We began with a nanobody modelled against a virulence factor domain-containing protein from Chloroflexota. Every structure and binding effect here was computed, and none was measured in a laboratory.

The target sequence was: MATIRIMYWKEIPVQIQILDGPNSKSIQLDSRFQEGVDAIAMFDGSAGTDAYIDSWHWGKEQNITTNAETESKNLADQYNKNFPNDFVKRIRDLHRSGTRKPSPGAVDHWLN

The starting nanobody was: QVQLVESGGGLVQAGGSLRLSCAASERTFSEYILGWFRQAPGKEREFVAAIFPTGGFTDYADSVKGRFTISRDNNKNTISLQMNSLKPEDTAVYYCAARLIESASGGRVSDRHWGQGTQVTVSS

Computed backbone of the complex, before any changes:
Amino acid sequence: MATIRIMYWKEIPVQIQILDGPNSKSIQLDSRFQEGVDAIAMFDGSAGTDAYIDSWHWGKEQNITTNAETESKNLADQYNKNFPNDFVKRIRDLHRSGTRKPSPGAVDHWLN
Amino acid sequence: QVQLVESGGGLVQAGGSLRLSCAASERTFSEYILGWFRQAPGKEREFVAAIFPTGGFTDYADSVKGRFTISRDNNKNTISLQMNSLKPEDTAVYYCAARLIESASGGRVSDRHWGQGTQVTVSS
């Protein structure tokens, strides 16, 4: 039985991990997600401080059948393709309005 | 349970280079975000650099950006800090640090774990 989980910096997804017993594999999302982390970390004062390292969290773990590599690749493709290209602007807008929720999964509904 | 062993500190002239290493257990290396902090006399400990468990993403303090490079060696379960163009203000005790990446929904509080530190002294 394998487990899939997403590594987030606050609400921003950056990597998918597959756990299968003692083995792990990782799929890095497109570079725009890492660039987004950098941009938001500069914007909210996290960059270059303890807050940067303290804000990495796993999202919900999902148990997967024998096709974990296929399912994880499909999940990565969904984020890479469907996560809004303007997500940095959206997060800045939420922050300025006081409605930002900087935690894993908070903006995953944007995948639709 | 977290095992962090630093090495590579020493005395170096300004403009010189030094390479620090931090050895971690295989479990720590794969499940923790690892990084470097430093503390100069009379100052608070400050962030220097961090690297993802799988390598590919790094962050640096502005004061060291472009001069310091964090890297990982999966064969030796080590992270390293290459320090170039050293300045007297880089003089500090440098600490390897590890923080467990936890599920946000788990409610656990994870403390950072520290090595014992290694002294870096940059003379003018």

Residues are numbered sequentially along each chain, not by an antibody scheme. The binder's CDR2 lay across the target's Met7, Tyr52 and Trp56, while CDR1 and the framework met target Ile53. CDR3 ran alongside the target strand bearing Trp58 and brought two arginines up to the target's Asp50 and Asp54. Each round mutated the best binder so far, which I'll call the baseline.

## Round 1: F52L and T58E

In CDR2, Phe52 rested against the target's Met7, Val14 and Trp56, while Thr58 had no lasting contact. Introducing F52L and T58E raised the predicted affinity, and this became the baseline. Leu52 kept target Met7 and Trp56, Glu58 grazed target Tyr52, and binder Phe57 picked up target Val14. The smaller leucine may have let the loop settle, though neither mutation was tested alone.

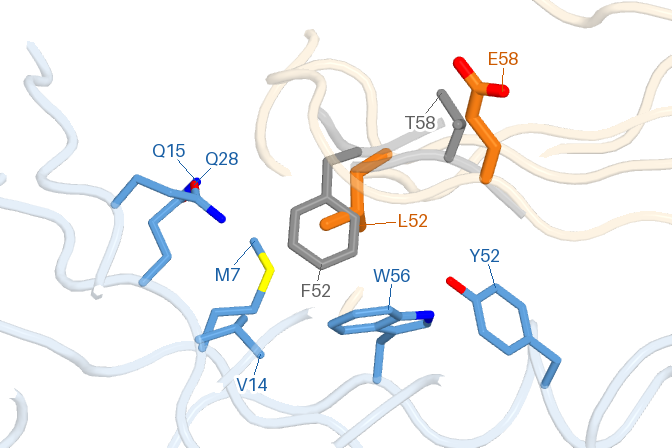
F52L and T58E near target Met7, Val14, Tyr52 and Trp56, with old side chains gray, new ones orange and target residues blue. Each close-up shows one of several predicted models, with close polar atoms joined by dashes; the text counts only contacts that most of the models share.

## Round 2: I101Y and E102S

In CDR3, Ile101 nestled among the target's Met7, Trp56, His57 and Trp58, and both it and Glu102 made backbone hydrogen bonds to that Trp58. Together, I101Y and E102S strongly disfavored predicted binding, and the baseline stood. No reliable bound arrangement emerged, so I can only suggest that tyrosine was too bulky.

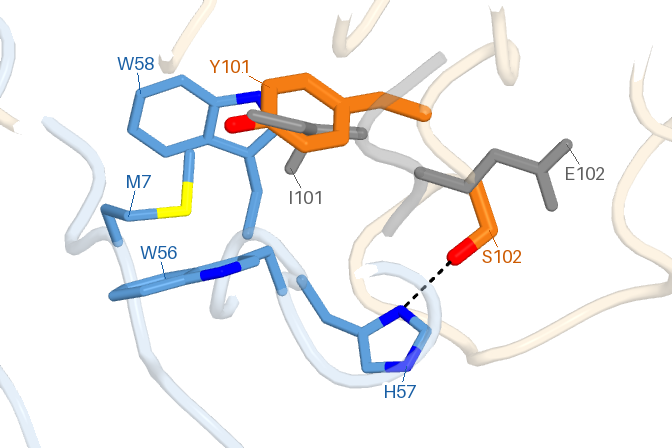
I101Y and E102S beside target Met7, Trp56, His57 and Trp58.

## Round 3: A50V and I101F

Next, I101F changed the same isoleucine, and A50V replaced a CDR2 alanine touching target Tyr52. For this variant, predicted affinity fell sharply, and it was dropped. Again the binder could not be placed with confidence. Two aromatic replacements now hinted that binder position 101 had little room for a ring, although each came with a second mutation.

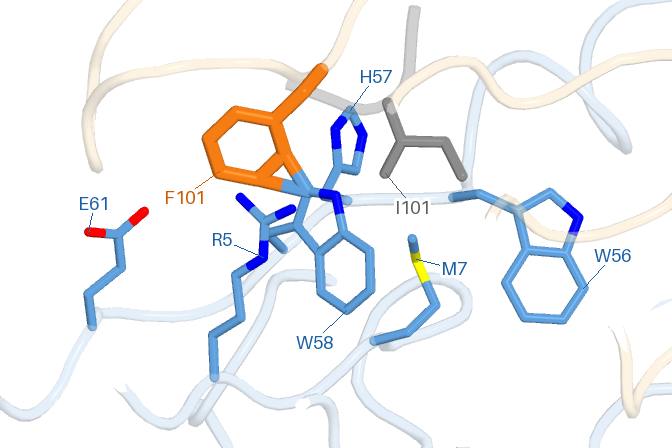
I101F among target Met7, Trp56, His57 and Trp58.

## Round 4: S30R, L52K, S110F and R112Y

Binder Ser30 brushed target Gln17 and Ser24, Leu52 lay on target Met7 and Trp56, Ser110 had no steady partner, and Arg112 formed salt bridges with target Asp50 and Asp54. With all four mutated, the binder was expected to bind less tightly, so the baseline stayed.

Tyr112 touched target Ile53 and hydrogen-bonded to Asp54, but the salt bridges were gone. Lys52 traded target Met7 for Gln34, while Arg30 and Phe110 made little or no contact. Losing the charge pairs and putting lysine on a nonpolar patch were both plausible costs.

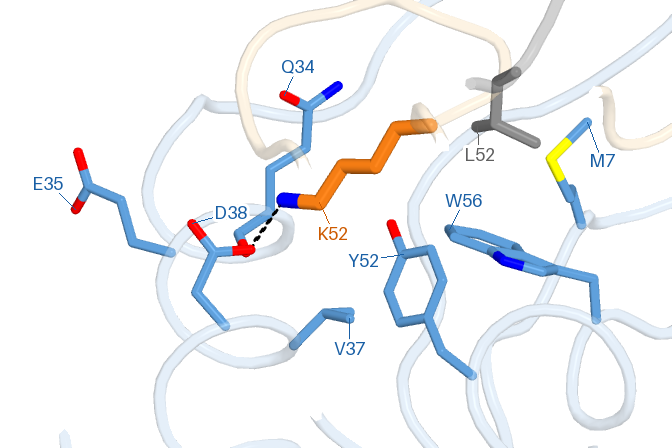
L52K near target Met7, Gln34 and Trp56.

## Round 5: S105Y and G106S

Neither Ser105 nor Gly106 in CDR3 touched the target consistently. Introducing S105Y and G106S raised the computed affinity, and both were carried forward. Tyr105 now lay against the target's Gly59 and Lys60, while Ser106 remained free. The ring probably extended the interface, though replacing glycine could also have steadied the loop.

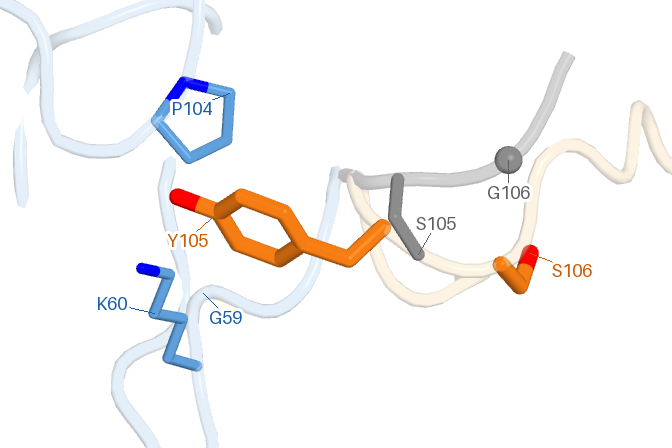
S105Y and G106S near target Gly59, Lys60 and Pro104.

## Round 6: L52V

L52V shortened the binder leucine resting on target Met7 and Trp56. It had a roughly neutral influence on predicted binding, and leucine stayed. Valine held target Trp56 but missed Met7, and binder Phe57 lost its own contact with that tryptophan. Apparently a smaller nonpolar residue was enough here.

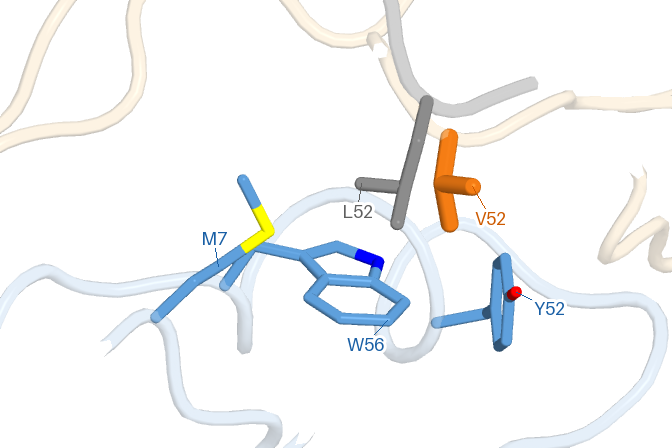
L52V beside target Met7, Tyr52 and Trp56.

## Round 7: L52W, E58F, R99S and Y105F

Besides Leu52 on its nonpolar patch, this round changed Glu58, which grazed target Asp38 and Tyr52; Arg99, which touched target Ile53 and paired with Asp54; and Tyr105, on target Gly59 and Lys60. Modelled affinity fell far below the baseline, and nothing was kept. There was no trustworthy complex to inspect. Crowding by tryptophan or loss of the long basic side chain might have contributed.

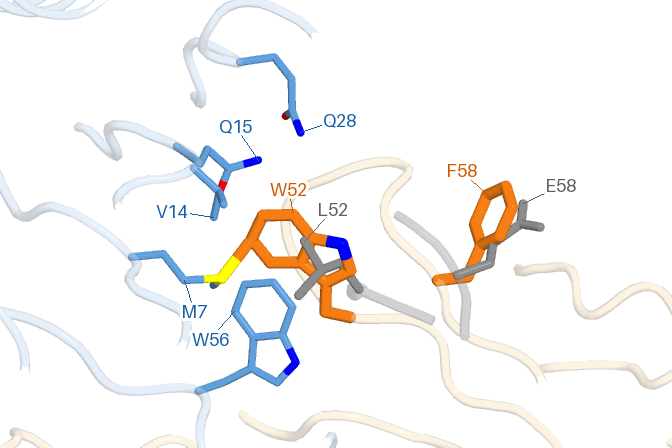
L52W and E58F near target Met7, Val14, Gln28 and Trp56.

## Round 8: E102Q

Binder Glu102 held target Trp58 backbone to backbone. With E102Q, the binder was expected to bind more tightly, giving a new baseline. That hydrogen bond persisted, and binder Thr54 gained a backbone hydrogen bond to target Gln15. Removing a negative charge may have suited this rather acidic face, but the local contacts did not explain the gain.

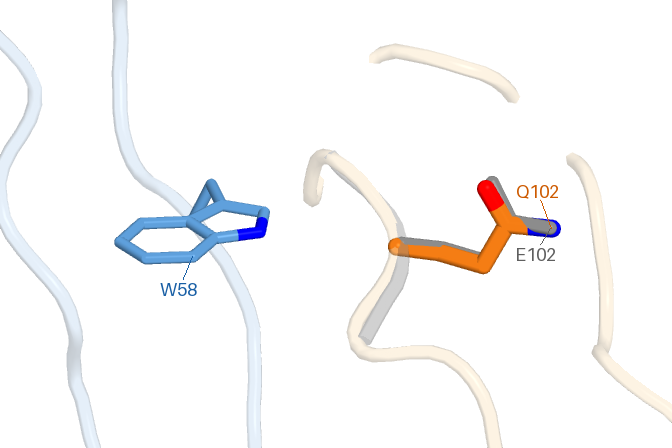
E102Q beside target Trp58.

## Round 9: R99K and A104S

Binder Arg99 lay against target Ile53 and formed a salt bridge with Asp54. Binder Ala104 touched target Pro104 and bonded to the backbone of Trp58. Introducing R99K and A104S greatly lowered predicted affinity, and the pair was discarded. Lys99 kept the packing without the salt bridge, while Ser104 kept its contacts and added target His57. The lost bridge or a hydroxyl in close quarters could have mattered; this round couldn't separate them.

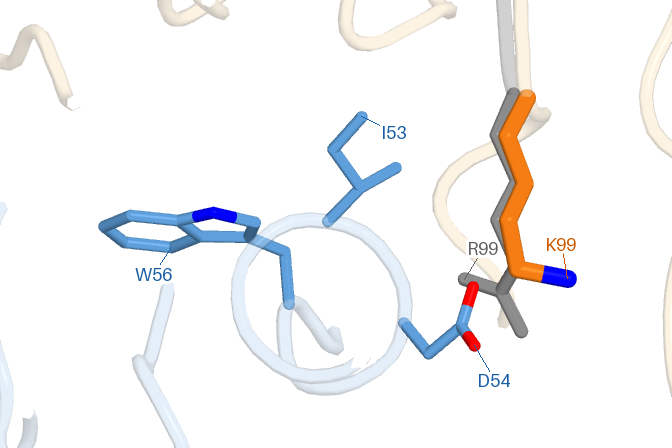
R99K beside target Ile53, Asp54 and Trp56.

## Round 10: I33V, E58T, R99K and V109E

In CDR1, Ile33 sat on target Ile53 and Trp56. Binder Glu58 skimmed target Tyr52, Arg99 paired with target Asp54, and Val109 in CDR3 had no regular contact. Together, the four mutations favored predicted binding and became the baseline.

Glu109 now leaned on target His57 and hydrogen-bonded to it, a plausible source of the gain, though never isolated. Val33 kept both partners, and the restored Thr58 stayed peripheral. Lys99 again lacked the salt bridge, so that bridge seemed dispensable in this company.

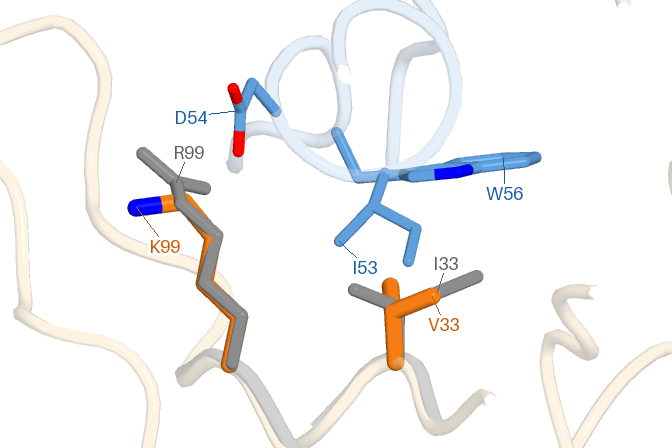
R99K and I33V beside target Ile53, Asp54 and Trp56.

## Round 11: E31H and G55D

Glu31 in CDR1 just reached target Arg5, and Gly55 in CDR2 brushed target Gln15, Gln28 and Gln34. For the E31H and G55D variant, computed affinity fell steeply, leaving the baseline unchanged. His31 still skimmed target Arg5, and Asp55 only Gln28. Such light contacts explained little; perhaps the loop needed glycine's flexibility, or the glutamate had offered a distant attraction.

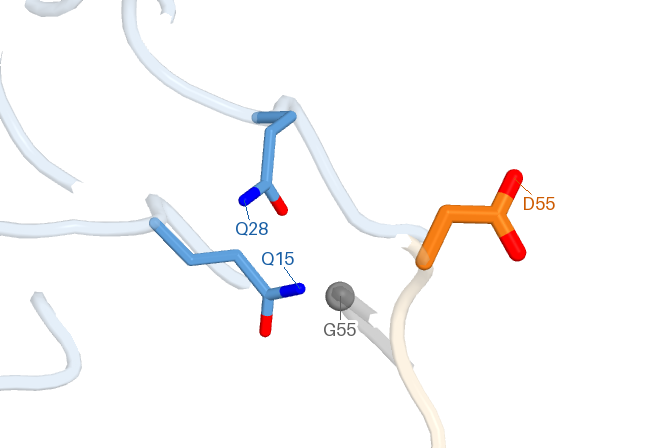
G55D near target Gln15 and Gln28.

## Round 12: G56F and D59S

In CDR2, Gly56 grazed target Gln34, while Asp59 touched the target's Ala47 and Tyr52 and hydrogen-bonded to its Gly48 backbone. With G56F and D59S, the binder was expected to bind much less tightly, and neither was kept. Phe56 reached target Gln28, but Ser59 retained only target Tyr52, and binder Phe57 slipped off target Trp56. Serine's shorter reach and a disturbed loop may both have hurt.

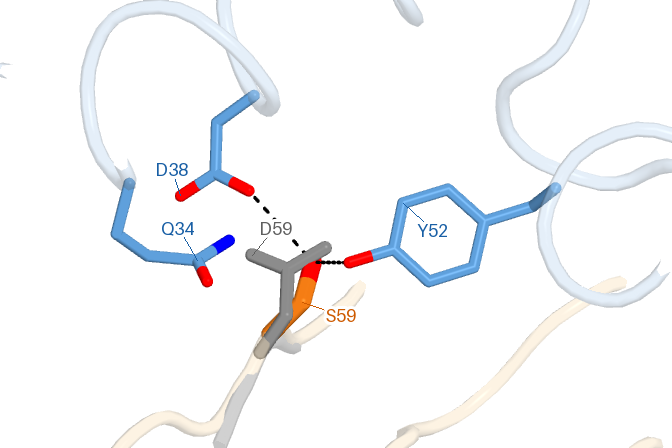
D59S near target Gln34, Asp38 and Tyr52, with the old binder laid onto the new pose.

## Round 13: L52E

Binder Leu52 still covered target Met7 and Trp56. Introducing L52E lowered the predicted affinity, so leucine remained. Glutamate kept target Trp56 and lost Met7. Remember that valine had lost the same contact without a clear penalty, so the likelier cost was a charge against a nonpolar surface.

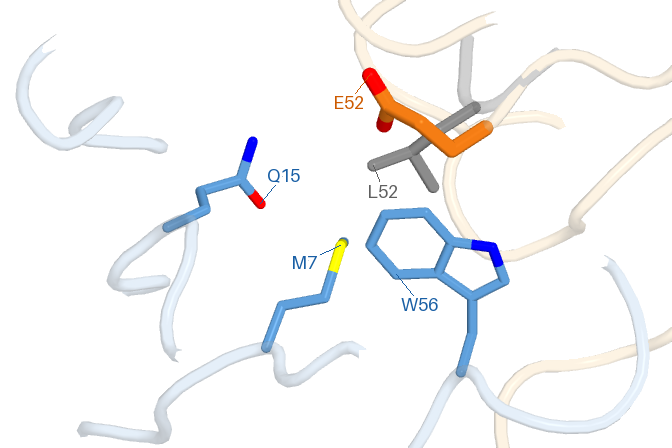
L52E beside target Met7, Gln15 and Trp56.

## Round 14: T54N and Q102R

Binder Thr54 hydrogen-bonded to target Gln15, and Gln102 to the backbone of target Trp58. T54N with Q102R heavily disfavored modelled binding and was set aside. Arg102 preserved the backbone bond, but Asn54 switched to target Ser26. Binder Phe47 and Ala50 left target Ile53, and binder Asp59 approached the like charge of target Asp38. That suggested an unfavorable shift in seating, which either mutation might have caused.

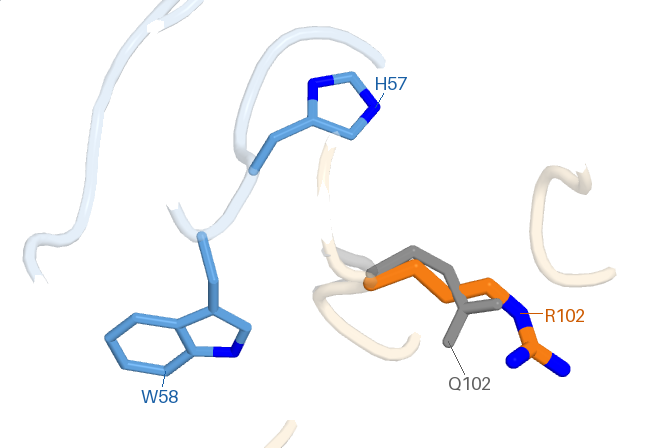
Q102R beside target His57 and Trp58.

## Round 15: D59E

D59E lengthened the binder aspartate that met target Ala47, Gly48 and Tyr52. For this variant, predicted affinity fell, and aspartate stayed. Glutamate kept those partners and the hydrogen bond but came close to target Asp38, while binder Ala50 lost target Tyr52. The extra carbon probably carried the charge into repulsion.

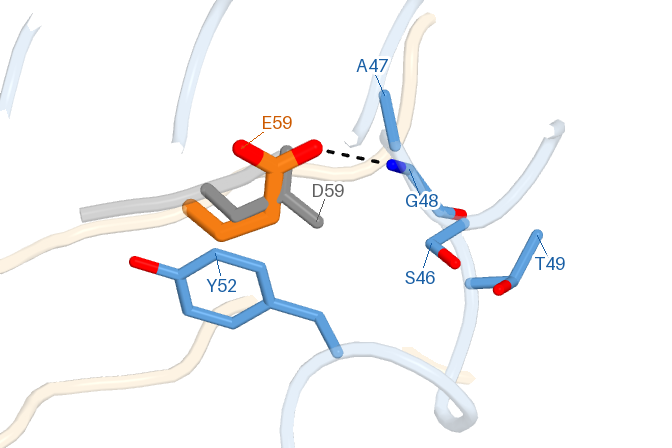
D59E beside target Ala47, Gly48 and Tyr52.

## Round 16: A50N and F57I

Binder Ala50 was tucked against target Tyr52 and Ile53, and Phe57 spanned target Val14, Gln34, Val37 and Trp56. With A50N and F57I, the binder was expected to bind far less tightly, and the baseline held. Ile57 lost both target valines. Asn50 kept its neighbors, but the binder's framework residues Phe37 and Phe47 came off target Ile53. Isoleucine probably couldn't cover the ring's footprint, and asparagine may have wedged the surfaces apart.

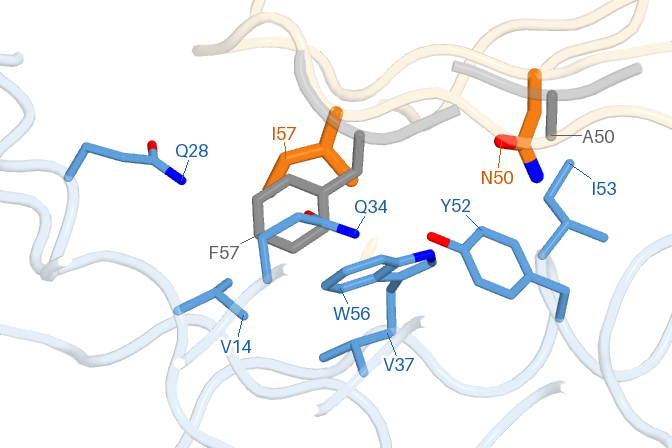
F57I and A50N among target Val14, Val37, Tyr52, Ile53 and Trp56.

## Round 17: D59M

D59M put methionine in place of the binder aspartate bonded to target Gly48 and touching Ala47 and Tyr52. This disfavored predicted binding and was not kept. Met59 lay against target Asp38 and Tyr52 but lost the hydrogen bond and the Ala47 contact. New contacts, here and elsewhere, apparently couldn't replace that hold on the target loop.

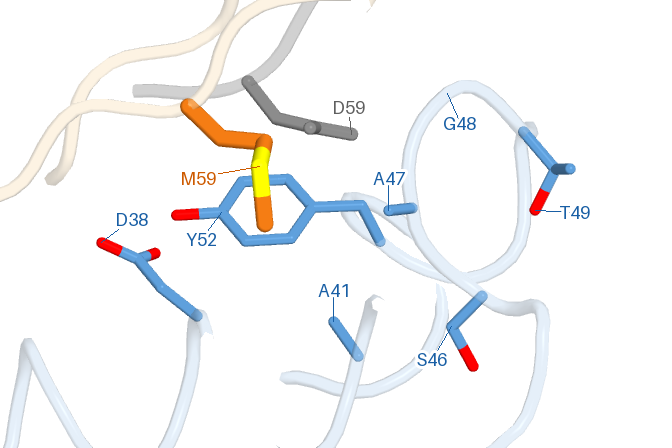
D59M near target Asp38, Ala47, Gly48 and Tyr52.

## Round 18: A50E and E109I

Binder Ala50 sat against target Tyr52 and Ile53, and Glu109 hydrogen-bonded to target His57. For the A50E and E109I variant, computed affinity fell a long way, and the baseline remained. Ile109 made no lasting contact. Glu50 kept its neighbors, but binder Phe47 lost target Thr49 and Ile53. A larger, charged residue in a snug site and the missing histidine bond were both likely costs.

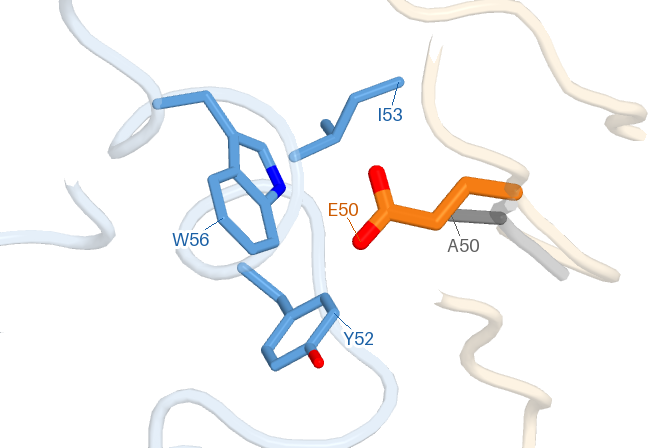
A50E beside target Tyr52, Ile53 and Trp56.

## The design and its interface

The best design came from round 10 and was predicted to bind far better than the start. It carried I33V, F52L, R99K, E102Q, S105Y, G106S and V109E, and its interface was modelled with confidence.

Its sequence was: QVQLVESGGGLVQAGGSLRLSCAASERTFSEYVLGWFRQAPGKEREFVAAILPTGGFTDYADSVKGRFTISRDNNKNTISLQMNSLKPEDTAVYYCAAKLIQSAYSGRESDRHWGQGTQVTVSS

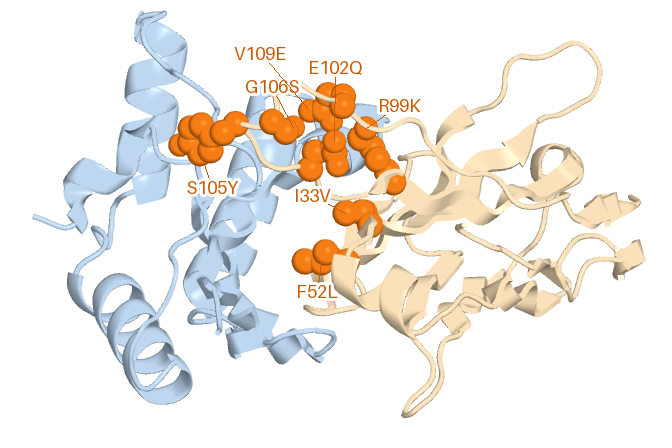
The whole final complex, with the target pale blue, the binder pale orange and side chains that differ from the start as orange spheres.

So what did this target want? The predictions favored close nonpolar cover over its Met7, Ile53 and Trp56, supplied by binder Val33, Phe37, Phe47, Ala50, Phe57 and Ile101, with leucine or valine at 52. They favored CDR3 pairing its backbone with target Trp58, with neutral glutamine at binder position 102. At binder position 59, aspartate, bonded to target Gly48, outperformed both glutamate and methionine.

Around that core, the favored design placed Thr54 by target Gln15, Tyr105 on target Gly59 and Lys60, Glu109 by target His57, and basic residues at 99 and 112 facing the target's acidic helix.

The predictions argued directly against an acid at binder position 52. On the weaker evidence of combined mutations, they also favored avoiding lysine or tryptophan there, rings at 101, anything larger than alanine at 50, and replacements for the binder's glycines at 55 and 56.